# Mutating an antibody Fv against a Campylobacter pyruvyl transferase family protein

The target was a polysaccharide pyruvyl transferase family protein from Campylobacter.

Target sequence: MNKKYITINFPTDQYKNQNINVLKEVIDICMYFADKNYYIVFVPHIFIDMDFINKVLKNAPHYISRNFIKVAPMIQGDIGTNYLCSIYKYSKLNITGRLHANIASIVSGVPTIGLNVINDRVKSIYQSIDSDSSCVELEENFSKKIINYNNCINYKKIKELKEDTMNKYQLFFKNNGLI

Starting Fv, with VH and VL each numbered sequentially: VH: EVQLQQSGPELVKPGASVKMSCKASGYINNHNLFHWVKQKPGQGLEWIGYIFIQLEISKYNEKFKGKATLTSDKSSSTAYMELSSLTSEDSAVYYCARDDEDMYWGQGTLVTVSA VL: DIVMTQSPATLSVTPGDRVSLSCRASQSSEKGLHWYRQKSHESPRLLIKYASTLASGIPSRFSGSGSGSDFTLSINSVEPEDVGVYYCQNREPLVLTFGSGTKLEIK

The predicted pose of the binder on its target:
């Protein structure tokens, strides 16, 4: 039986809200999903993303980091978008603070939560596709908001979001420099 | 080589609360979970919950929610359990166990609830 | 909810006997099953981890086998010090579930 998984992409520690214990919140998410028998796959998009991933591995319970946390390999070059979509395709939930990861996940039809971590670029994408409720601000107890979203996933809306984003992608991607 | 020292026995009255401790010594790292387990006299082992002391992340057996409260002190590598609103059903030995893939058990804390 | 069923409840044996203790999990468990012995007035001691791996410092007369939902602890020649209650333990993955125990007695 194939084991189900979620995906996490979290940028560096340089967040707009420095008062949040992000490491604790992310480890709490990892422990929650591990307890539900999911793998947690961290997806680095650039080498700096590995700094946070290493902190998680260093500070999580051994049983969790050894048996439940996986780190996707980095693949450079023009195939990066196809690689990201292939990783996200079977994910049960994608949690990410990077613009490109949000778009790749949405167009793959995966339940996605955008984290508004550095600036408002991620928030702007969700506003532009009328899905503000799927973008979470980096604030205390954001892990609980993510867990609550997972309990209330509406797959019909996820399909509609995929289709709407695909229909708008030419203009949207050009205006944001993504194509 | 890892040793767990639990606090001494407690004799308490119904309705009171008791707080017990479990201190780890030897090799201490950031990865350990501490479990609490109840054993009534002549009976089996019953899982109460765990606490990850580094970040104070805990989970409870539903049966013990409201009865047990798990806390910790990271700097002293100590886990605590408080039992509230004690009744005779709470008379038991309470074990802590350190989960670092191997399981290391404390010696147990006897709690006796007597009018 | 995983339910762990152990049998027999009590086993009376003579030193030197070969014995087998059974543990059945209500759900398949491929990794997490452990075996403990608890002597009178002592804390549990880990004997076997992950169904078949002997824990450090445990005599080779102890062995574990099984997979899926059915597991066995074997003692190939019982010694008087083996008196106690034997528990199996499963995990989901951090939640622990214990069996009801098998009491081993010497005749």
């Amino acid at each position: 039986m194939n084991k189900k998984y979620i995906t996490i992409n979290f940028p560096t520690d340089q967040y707009k809200n420095q008062n949040i214990n992000v490491l604790k919140e992310v480890i709490d998410i990892c422990m929650y999903f591990a307890d539900k028998n999911y793998y947690i796959v961290f997806v680095p998009h650039i080498f700096i993303d590995m700094d946070f991933i290493n902190k998680v591995l260093k500070n999580a319970p051994h049983y969790i980091s050894r048996n439940f946390i996986k780190v996707a390999p980095m693949i450079q070059g023009d195939i990066g978008t196809n690689y990201l979509c292939s990783i996200y395709k079977y994910s049960k939930l994608n949690i990410t603070g990077r613009l490109h990861a949000n778009i790749a996940s949405i167009v793959s039809g995966v339940p996605t939560i955008g984290l508004n971590v550095i600036n408002d670029r991620v928030k702007s994408i969700y506003q532009s596709i009328d899905s503000d409720s799927s973008c979470v601000e980096l604030e205390e107890n954001f892990s609980k908001k993510i867990i609550n979203y997972n309990n209330c996933i509406n797959y019909k809306k996820i399909k509609e979001l995929k289709e709407d984003t695909m229909n708008k992608y030419q203009l949207f991607f050009k205006n944001n420099g993504l194509i | 080589e890892v040793q767990l020292q639990q606090s001494g026995p407690e004799l308490v009255k119904p309705g009171a609360s008791v707080k017990m401790s479990c201190k780890a010594s030897g090799y201490i790292n950031n990865h350990n979970l501490f479990h609490w387990v109840k054993q009534k006299p002549g009976q089996g082992l019953e899982w109460i919950g765990y606490i990850f002391i580094q970040l104070e992340i805990s989970k409870y057996n539903e049966k013990f929610k409201g009865k047990a409260t798990l806390t910790s002190d990271k700097s002293s590598s100590t886990a605590y359990m408080e039992l509230s609103s004690l009744t005779s059903e709470d008379s038991a030995v309470y074990y802590c166990a350190r989960d670092d893939e191997d399981m290391y058990w404390g010696q147990g804390t006897l709690v006796t609830v007597s009018a | 909810d995983i339910v762990m069923t152990q049998s027999p409840a009590t086993l009376s044996v003579t030193p030197g006997d070969r014995v087998s203790l059974s543990c059945r999990a209500s759900q398949s468990s491929e990794k997490g099953l452990h075996w403990y012995r608890q002597k009178s007035h002592e804390s549990p001691r880990l004997l076997i981890k992950y169904a078949s791996t002997l824990a450090s410092g445990i005599p080779s007369r102890f062995s574990g086998s099984g997979s899926g939902s059915d597991f066995t602890l074997s003692i190939n020649s019982v010694e008087p010090e083996d008196v106690g209650v034997y528990y199996c333990q499963n995990r989901e993955p951090l939640v622990l579930t214990f069996g009801s125990g098998t009491k081993l007695e010497i005749k």

All structures and binding outcomes described here were computed predictions, and none was measured in an experiment.

## CDR-H1

The first mutation was VH Asn30 to Trp. The asparagine only grazed target Lys58 and Asn59. The Trp30 mutant was predicted to bind far worse than the starting design, which remained the baseline. It could not be placed on the target with confidence, so there were no new contacts to inspect. A bulky indole may have been too large for this edge of the site.

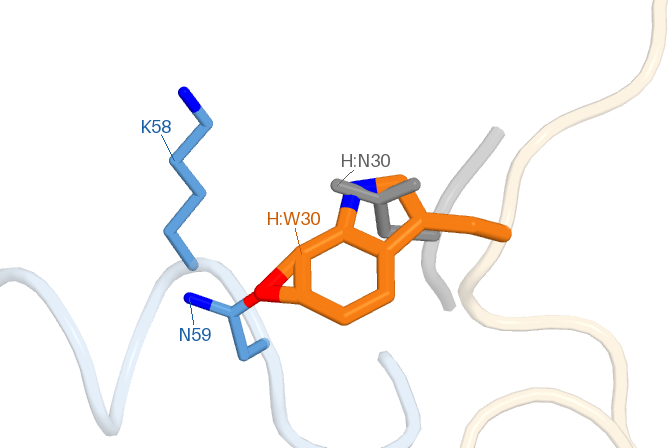
VH Asn30 to Trp, with the old side chain in gray, the new one in orange, and target Lys58 and Asn59 in blue. Throughout, dashed lines are the polar contacts of just the one model drawn; some don't hold up in repeat predictions, and the text doesn't count them.

VH His31 to Leu replaced a residue that hydrogen-bonded to the backbone of target Lys58 and Ala60 and lay against Lys58, Pro61 and His62. As modeled, the mutation appeared to leave binding about the same, and it was not kept. Leucine rested on target Asn59 and His62 and preserved a backbone-to-backbone hydrogen bond with His62, while VH Gln54 gained a hydrogen bond to target Asn59. These contacts may have offset the loss of the imidazole's bonds.

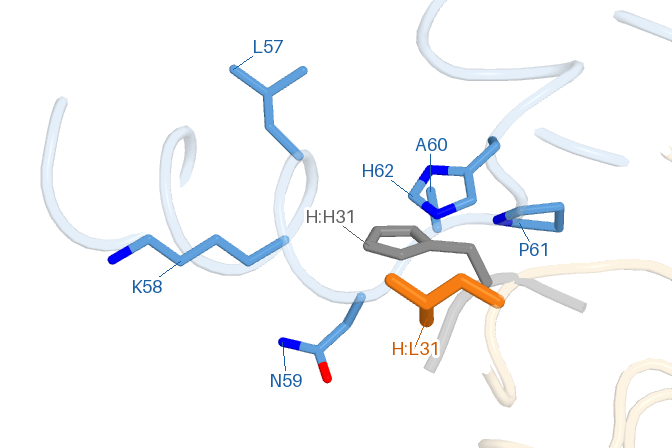
VH His31 to Leu beside the target stretch from Leu57 to His62.

## CDR-L3 and CDR-H2

VL Leu94 to Tyr altered a CDR-L3 residue that sat against target Tyr63 and Ile64. This mutation was expected to raise affinity, and the mutant became the baseline. Tyrosine kept those neighbors, reached target Pro61 and hydrogen-bonded to the backbone of target Tyr63. Elsewhere, VH Phe52 traded target Met31 for Asn59, VH Gln54 bonded to that same asparagine, and VL Pro93 met target Ile64. The longer reach and polar tip of tyrosine plausibly helped in this version of the loop.

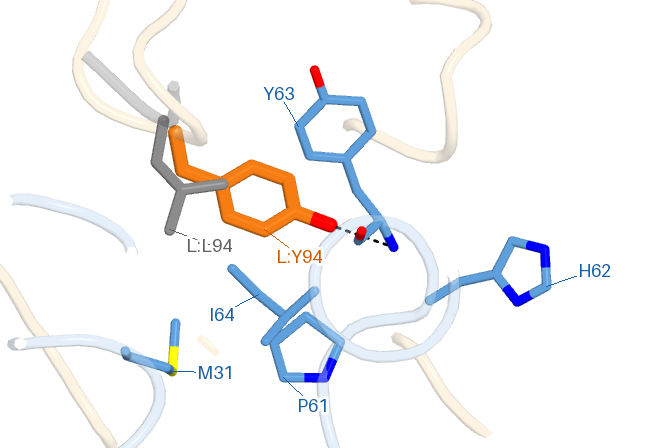
VL Leu94 to Tyr with target Met31, Pro61, His62, Tyr63 and Ile64.

VH Tyr50 to Phe removed the hydroxyl from a CDR-H2 ring that leaned on target Met31. Against the baseline, the mutation was predicted to leave the Fv a far poorer binder, and Tyr50 stayed. No reliable complex emerged. The result suggested a role for the hydroxyl, although the methionine contact alone did not explain so large a loss.

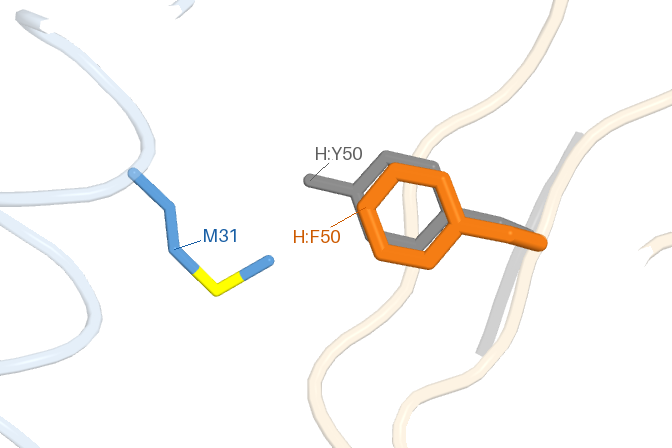
VH Tyr50 to Phe next to target Met31.

VH Ile57 to Ala shortened a CDR-H2 side chain that lay along a target helix, across Lys24, Ile27, Asp28 and Met31. The Ala57 mutant bound far worse in the prediction and was dropped. Its position on the target was uncertain. A methyl group probably could not cover the helix face that isoleucine had buried.

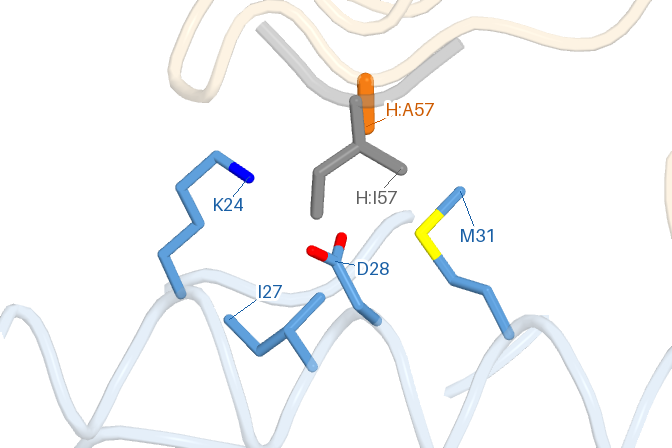
VH Ile57 to Ala facing target Lys24, Ile27, Asp28 and Met31.

VH Leu55 to Ile moved the branch point of a CDR-H2 side chain that touched target Lys24 and Ile27. When modeled, this change appeared to impair binding, so the baseline kept leucine. Isoleucine held the same neighbors and added target Leu23, but VL Tyr50 parted from target Tyr63, and VL Pro93 from target Ile64. Branching close to the backbone may have shifted how the Fv sat, at a cost to VL.

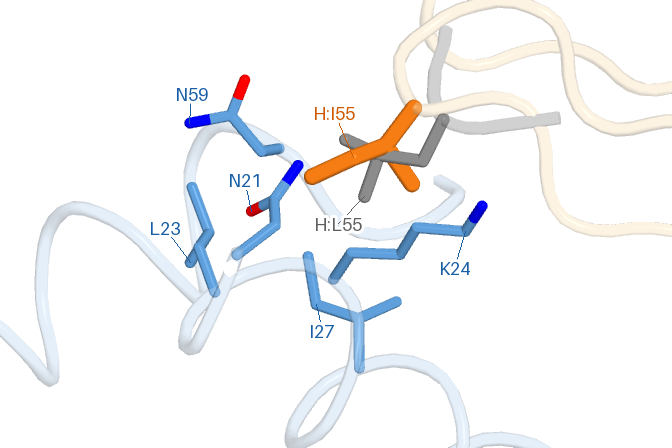
VH Leu55 to Ile near target Leu23, Lys24 and Ile27.

VH Glu56 to Trp put a large aromatic at a CDR-H2 position that only brushed target Lys24. The mutation was expected to lower affinity and was not carried forward. Tryptophan made no more of that lysine than glutamate had, and the salt bridge between VH Lys59 and target Asp35 disappeared. The likely cost was that lost bridge, perhaps along with the removal of a negative charge near target Lys24.

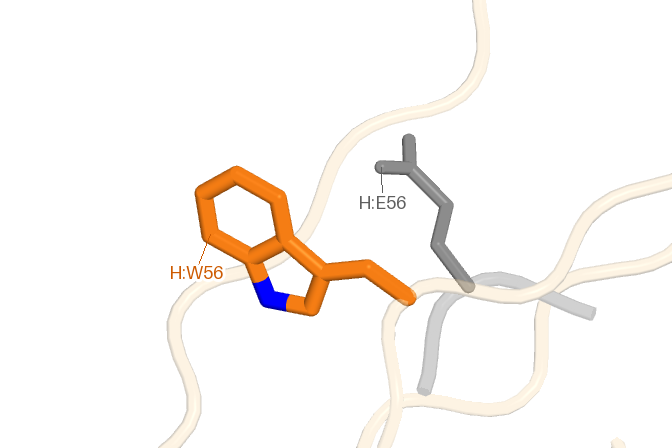
VH Glu56 to Trp, with no target residue close enough to be drawn.

VL Glu92 to Asp shortened an acidic CDR-L3 residue that was in marginal contact with target Asp35. Relative to the baseline, it was predicted to make a poorer binder, and Glu92 was retained. Aspartate merely skimmed target Asn37. VL Lys31 now stood close to target Lys3, and VL Tyr50 lost target Tyr63. The harm was therefore probably indirect, arising from repulsion between the lysines and from lost aromatic packing.

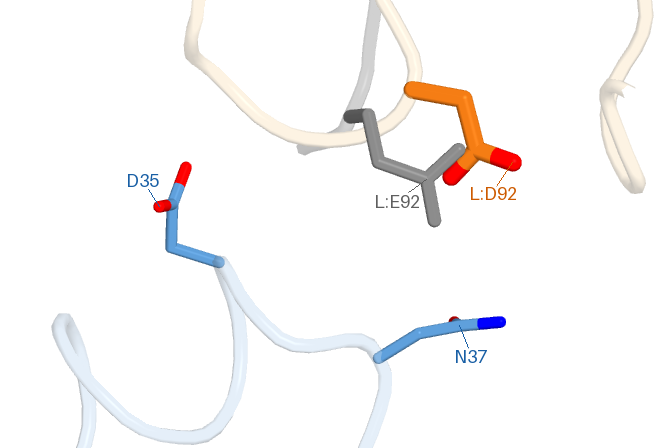
VL Glu92 to Asp with target Asp35 and Asn37.

VH Tyr50 to Ile exchanged the ring lying on target Met31 for a branched aliphatic group. The Ile50 mutant was computed to bind far worse than the baseline and was set aside. It gave no trustworthy bound structure. Taken with the phenylalanine result, this suggested that hydrophobicity was not enough here and that the position needed tyrosine's hydroxyl-bearing ring.

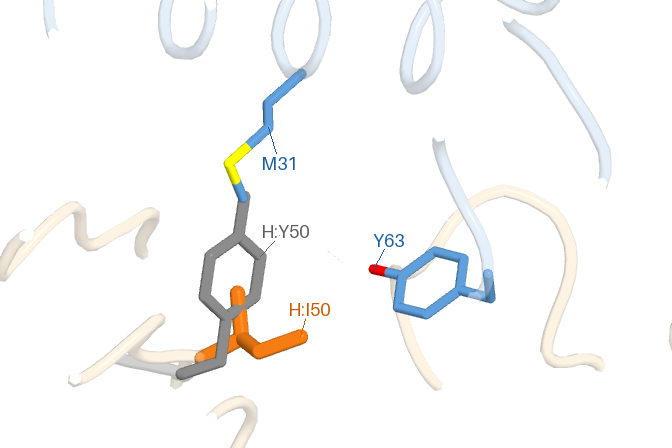
VH Tyr50 to Ile with target Met31 and Tyr63.

VL Tyr94 to Phe took the hydroxyl off the residue that contacted target Pro61, Tyr63 and Ile64 and bonded to the backbone of Tyr63. In the model, the mutation appeared to impair binding severely, and the baseline kept Tyr94. The complex was too uncertain for its contacts to be read. Since leucine had been tolerated here without a hydroxyl, one reading was that a rigid ring fitted this spot only when it had a polar tip.

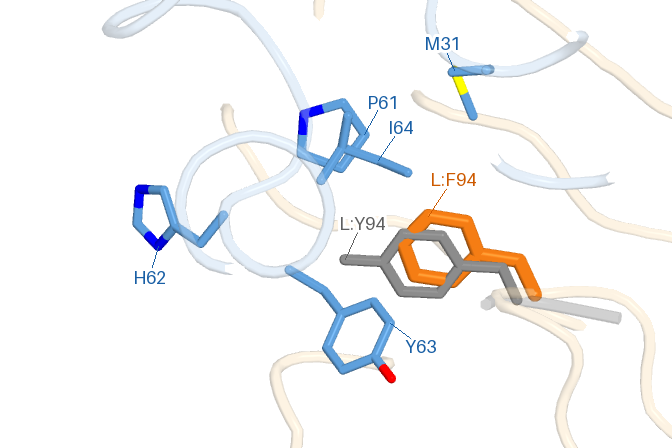
VL Tyr94 to Phe among target Met31, Pro61, His62, Tyr63 and Ile64.

## Along the target helix from Leu23 to Asp35

VH Leu55 to Phe enlarged the side chain resting on target Lys24 and Ile27. The mutation was expected to increase affinity, and it joined VL Tyr94 in the baseline. The ring kept those contacts and extended to target Leu23 and Asn59. VH Phe52 moved from target Asn59 back to Met31, and hydrogen bonds formed from VH Tyr50 to target Asp35 and from VH Asp100 to target His62. A broad, flat ring seemed to span the gap between helical segments of the target better than either leucine or isoleucine.

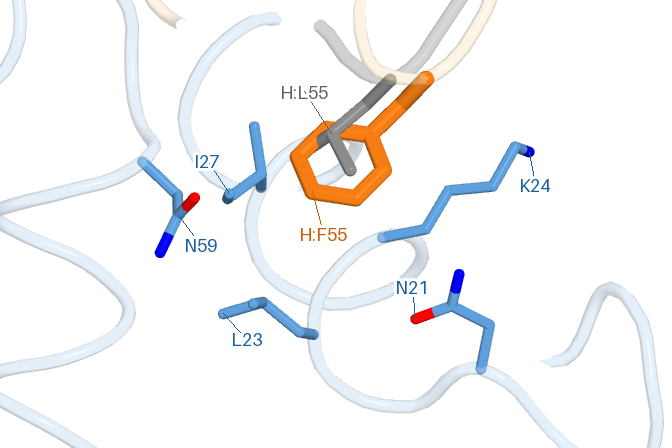
VH Leu55 to Phe with target Leu23, Lys24, Ile27 and Asn59.

VH Ile57 to Thr placed a smaller, polar residue where isoleucine now touched target Ile27, Asp28 and Met31. Against the baseline, the mutant was predicted to be a poorer binder, and it was not kept. Threonine hydrogen-bonded to target Asp28 and stayed on Met31 but gave up Ile27. New packing by VH Asn30, Asp100 and Glu101 did not make up the difference. A hydrogen bond that had to compete with water was probably worth less than the lost nonpolar cover.

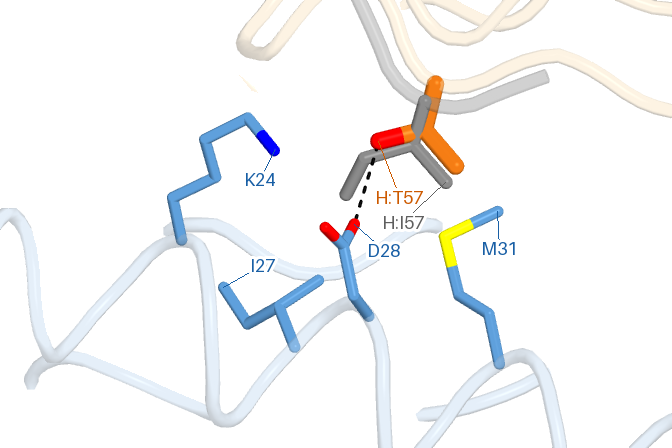
VH Ile57 to Thr against target Lys24, Ile27, Asp28 and Met31.

VL Pro93 to Gly removed a CDR-L3 ring nestled among target Ala34, Asp35, Tyr63, Ile64 and Phe68. The Gly93 mutant was predicted to bind better and became the baseline. Glycine itself made only glancing contact, but the backbone of VL Tyr94 gained a hydrogen bond to target Asp35. VH Tyr50 also settled against that aspartate, and the backbone of VH Phe55 bonded to target Lys24. In exchange, the bonds from VL Tyr94 to the target Tyr63 backbone and from VH Asp100 to target His62 were lost. Glycine's flexibility may have allowed a fit around target Asp35 that proline had prevented.

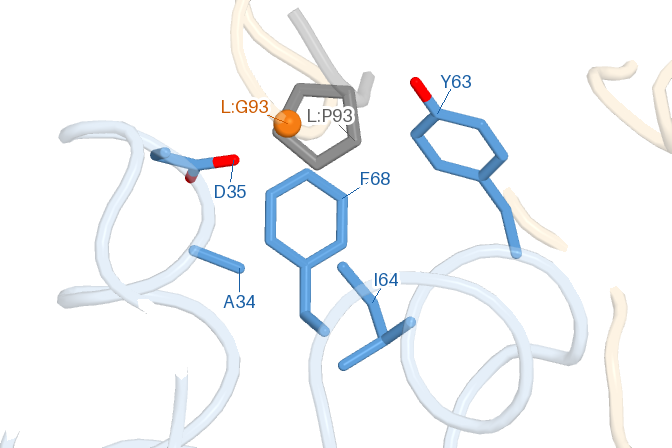
VL Pro93 to Gly with target Ala34, Asp35, Tyr63, Ile64 and Phe68.

VH Phe52 to Ile replaced a CDR-H2 ring that lay between target Met31 and the target loop residues Ala60 and Pro61. The modeled mutation appeared to weaken binding, and Phe52 stayed. Isoleucine reached target Met31 and Pro61 but not Ala60. Target Met31 also lost contact with VH Ile57 while gaining VL Tyr94. The smaller side chain likely filled the space between helix and loop less completely.

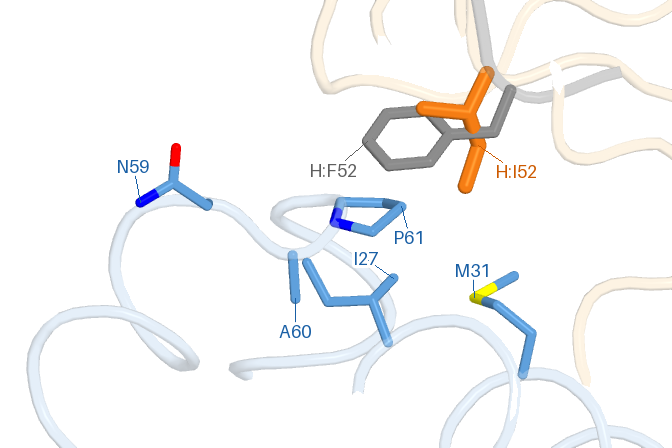
VH Phe52 to Ile near target Ile27, Met31, Ala60 and Pro61.

VH Ile57 to Thr was made again, now on the baseline containing VL Gly93, where isoleucine covered target Lys24, Ile27, Asp28 and Met31. It was expected to reduce affinity here too and was discarded. Threonine again bonded to target Asp28 and touched Met31, leaving Lys24 and Ile27, and the VH Phe55 backbone lost its bond to target Lys24. Gains elsewhere, including hydrogen bonds from VL Gly93 and Tyr94 to the target backbone, did not compensate. Together with the alanine mutant, this pointed to a need for hydrophobic bulk at VH position 57.

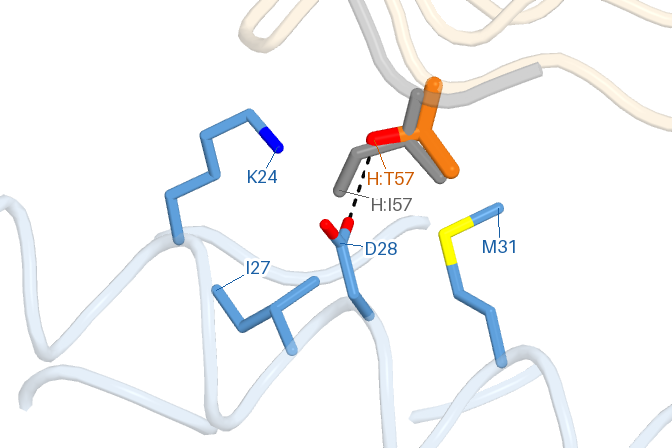
VH Ile57 to Thr alongside target Lys24, Ile27, Asp28 and Met31.

## VL around target Tyr63

VL Tyr94 to Leu restored the starting residue. At this stage the tyrosine lay against target Pro61, Tyr63 and Ile64, and its backbone bonded to target Asp35. Compared with the baseline, the mutation was predicted to make a better binder, and it was carried forward. Leucine kept the backbone bond and the contacts with target Tyr63 and Ile64, and touched Met31 in place of Pro61. In CDR-H1, VH Asn30 bonded to target Asn59, VH His31 met target Lys58 and VH Leu33 met target Pro61. The VH Phe55 backbone lost its bond to target Lys24.

The preference at VL position 94 had thus reversed after VH Phe55 and VL Gly93 came in. Tyrosine's side-chain hydrogen bond had disappeared with the glycine mutation, so the ring may no longer have repaid the room it took up.

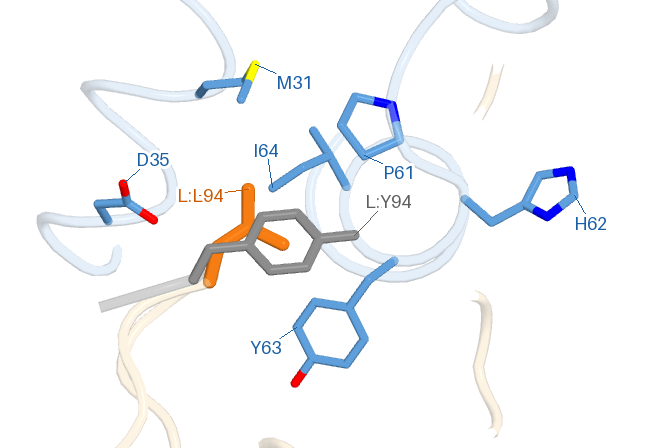
VL Tyr94 to Leu with target Met31, Asp35, Pro61, Tyr63 and Ile64.

VL Tyr50 to Lys put a flexible, charged side chain in place of a CDR-L2 ring that rested on target Tyr63. The Lys50 mutant was predicted to bind about equally well, and the baseline was left unchanged. Lysine found no lasting partner on the target, and VH Glu101 no longer packed against target Arg66. The aromatic contact at this position apparently contributed little.

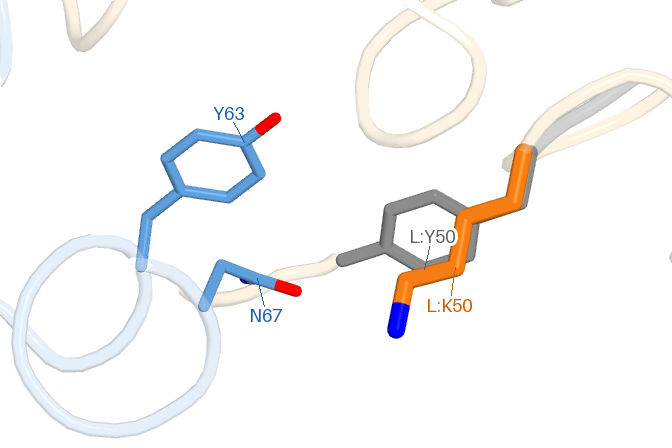
VL Tyr50 to Lys near target Tyr63 and Asn67.

## The whole interface

The best design overall carried VH Leu55 to Phe and VL Pro93 to Gly, with VL position 94 back at leucine. It was predicted to bind far better than the starting Fv, and its interface was modeled with confidence.

Final sequence: VH: EVQLQQSGPELVKPGASVKMSCKASGYINNHNLFHWVKQKPGQGLEWIGYIFIQFEISKYNEKFKGKATLTSDKSSSTAYMELSSLTSEDSAVYYCARDDEDMYWGQGTLVTVSA VL: DIVMTQSPATLSVTPGDRVSLSCRASQSSEKGLHWYRQKSHESPRLLIKYASTLASGIPSRFSGSGSGSDFTLSINSVEPEDVGVYYCQNREGLVLTFGSGTKLEIK

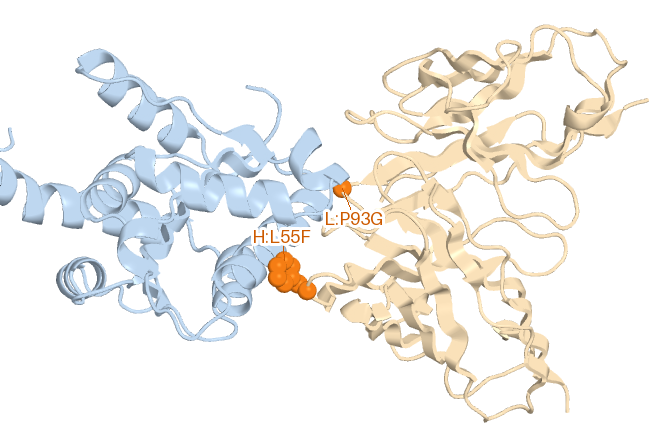
The final complex, with the target in pale blue, the binder in pale orange, and the side chains that differ from the start as orange spheres.

The predictions favored large hydrophobic side chains in CDR-H2, covering the target helix from Leu23 to Met31 and reaching across to target Asn59, Ala60 and Pro61. That meant phenylalanine at VH positions 52 and 55 and isoleucine at VH position 57. They also favored polar partners around target Asp35: a hydrogen bond from VH Tyr50, a salt bridge from VH Lys59 and a backbone hydrogen bond from VL Leu94. In CDR-L3, the preferred pairing was a flexible glycine at VL position 93 with leucine at 94, set against target Met31, Tyr63 and Ile64. The final model also held salt bridges from VH Glu101 to target Arg66 and from VL Glu30 to target Lys3, though neither binder residue was mutated.

The changes to avoid, by these predictions, were phenylalanine or isoleucine at VH position 50, a small or polar residue at VH 57, isoleucine at VH 52 or 55, tryptophan at the peripheral VH positions 30 and 56, and aspartate at VL 92. Leucine at VH 31 and lysine at VL 50 were tolerated without gain. At VL 94, phenylalanine was strongly disfavored in the one setting tried, and the choice between tyrosine and leucine depended on the rest of the binder, so that position would merit another look whenever its neighbors change.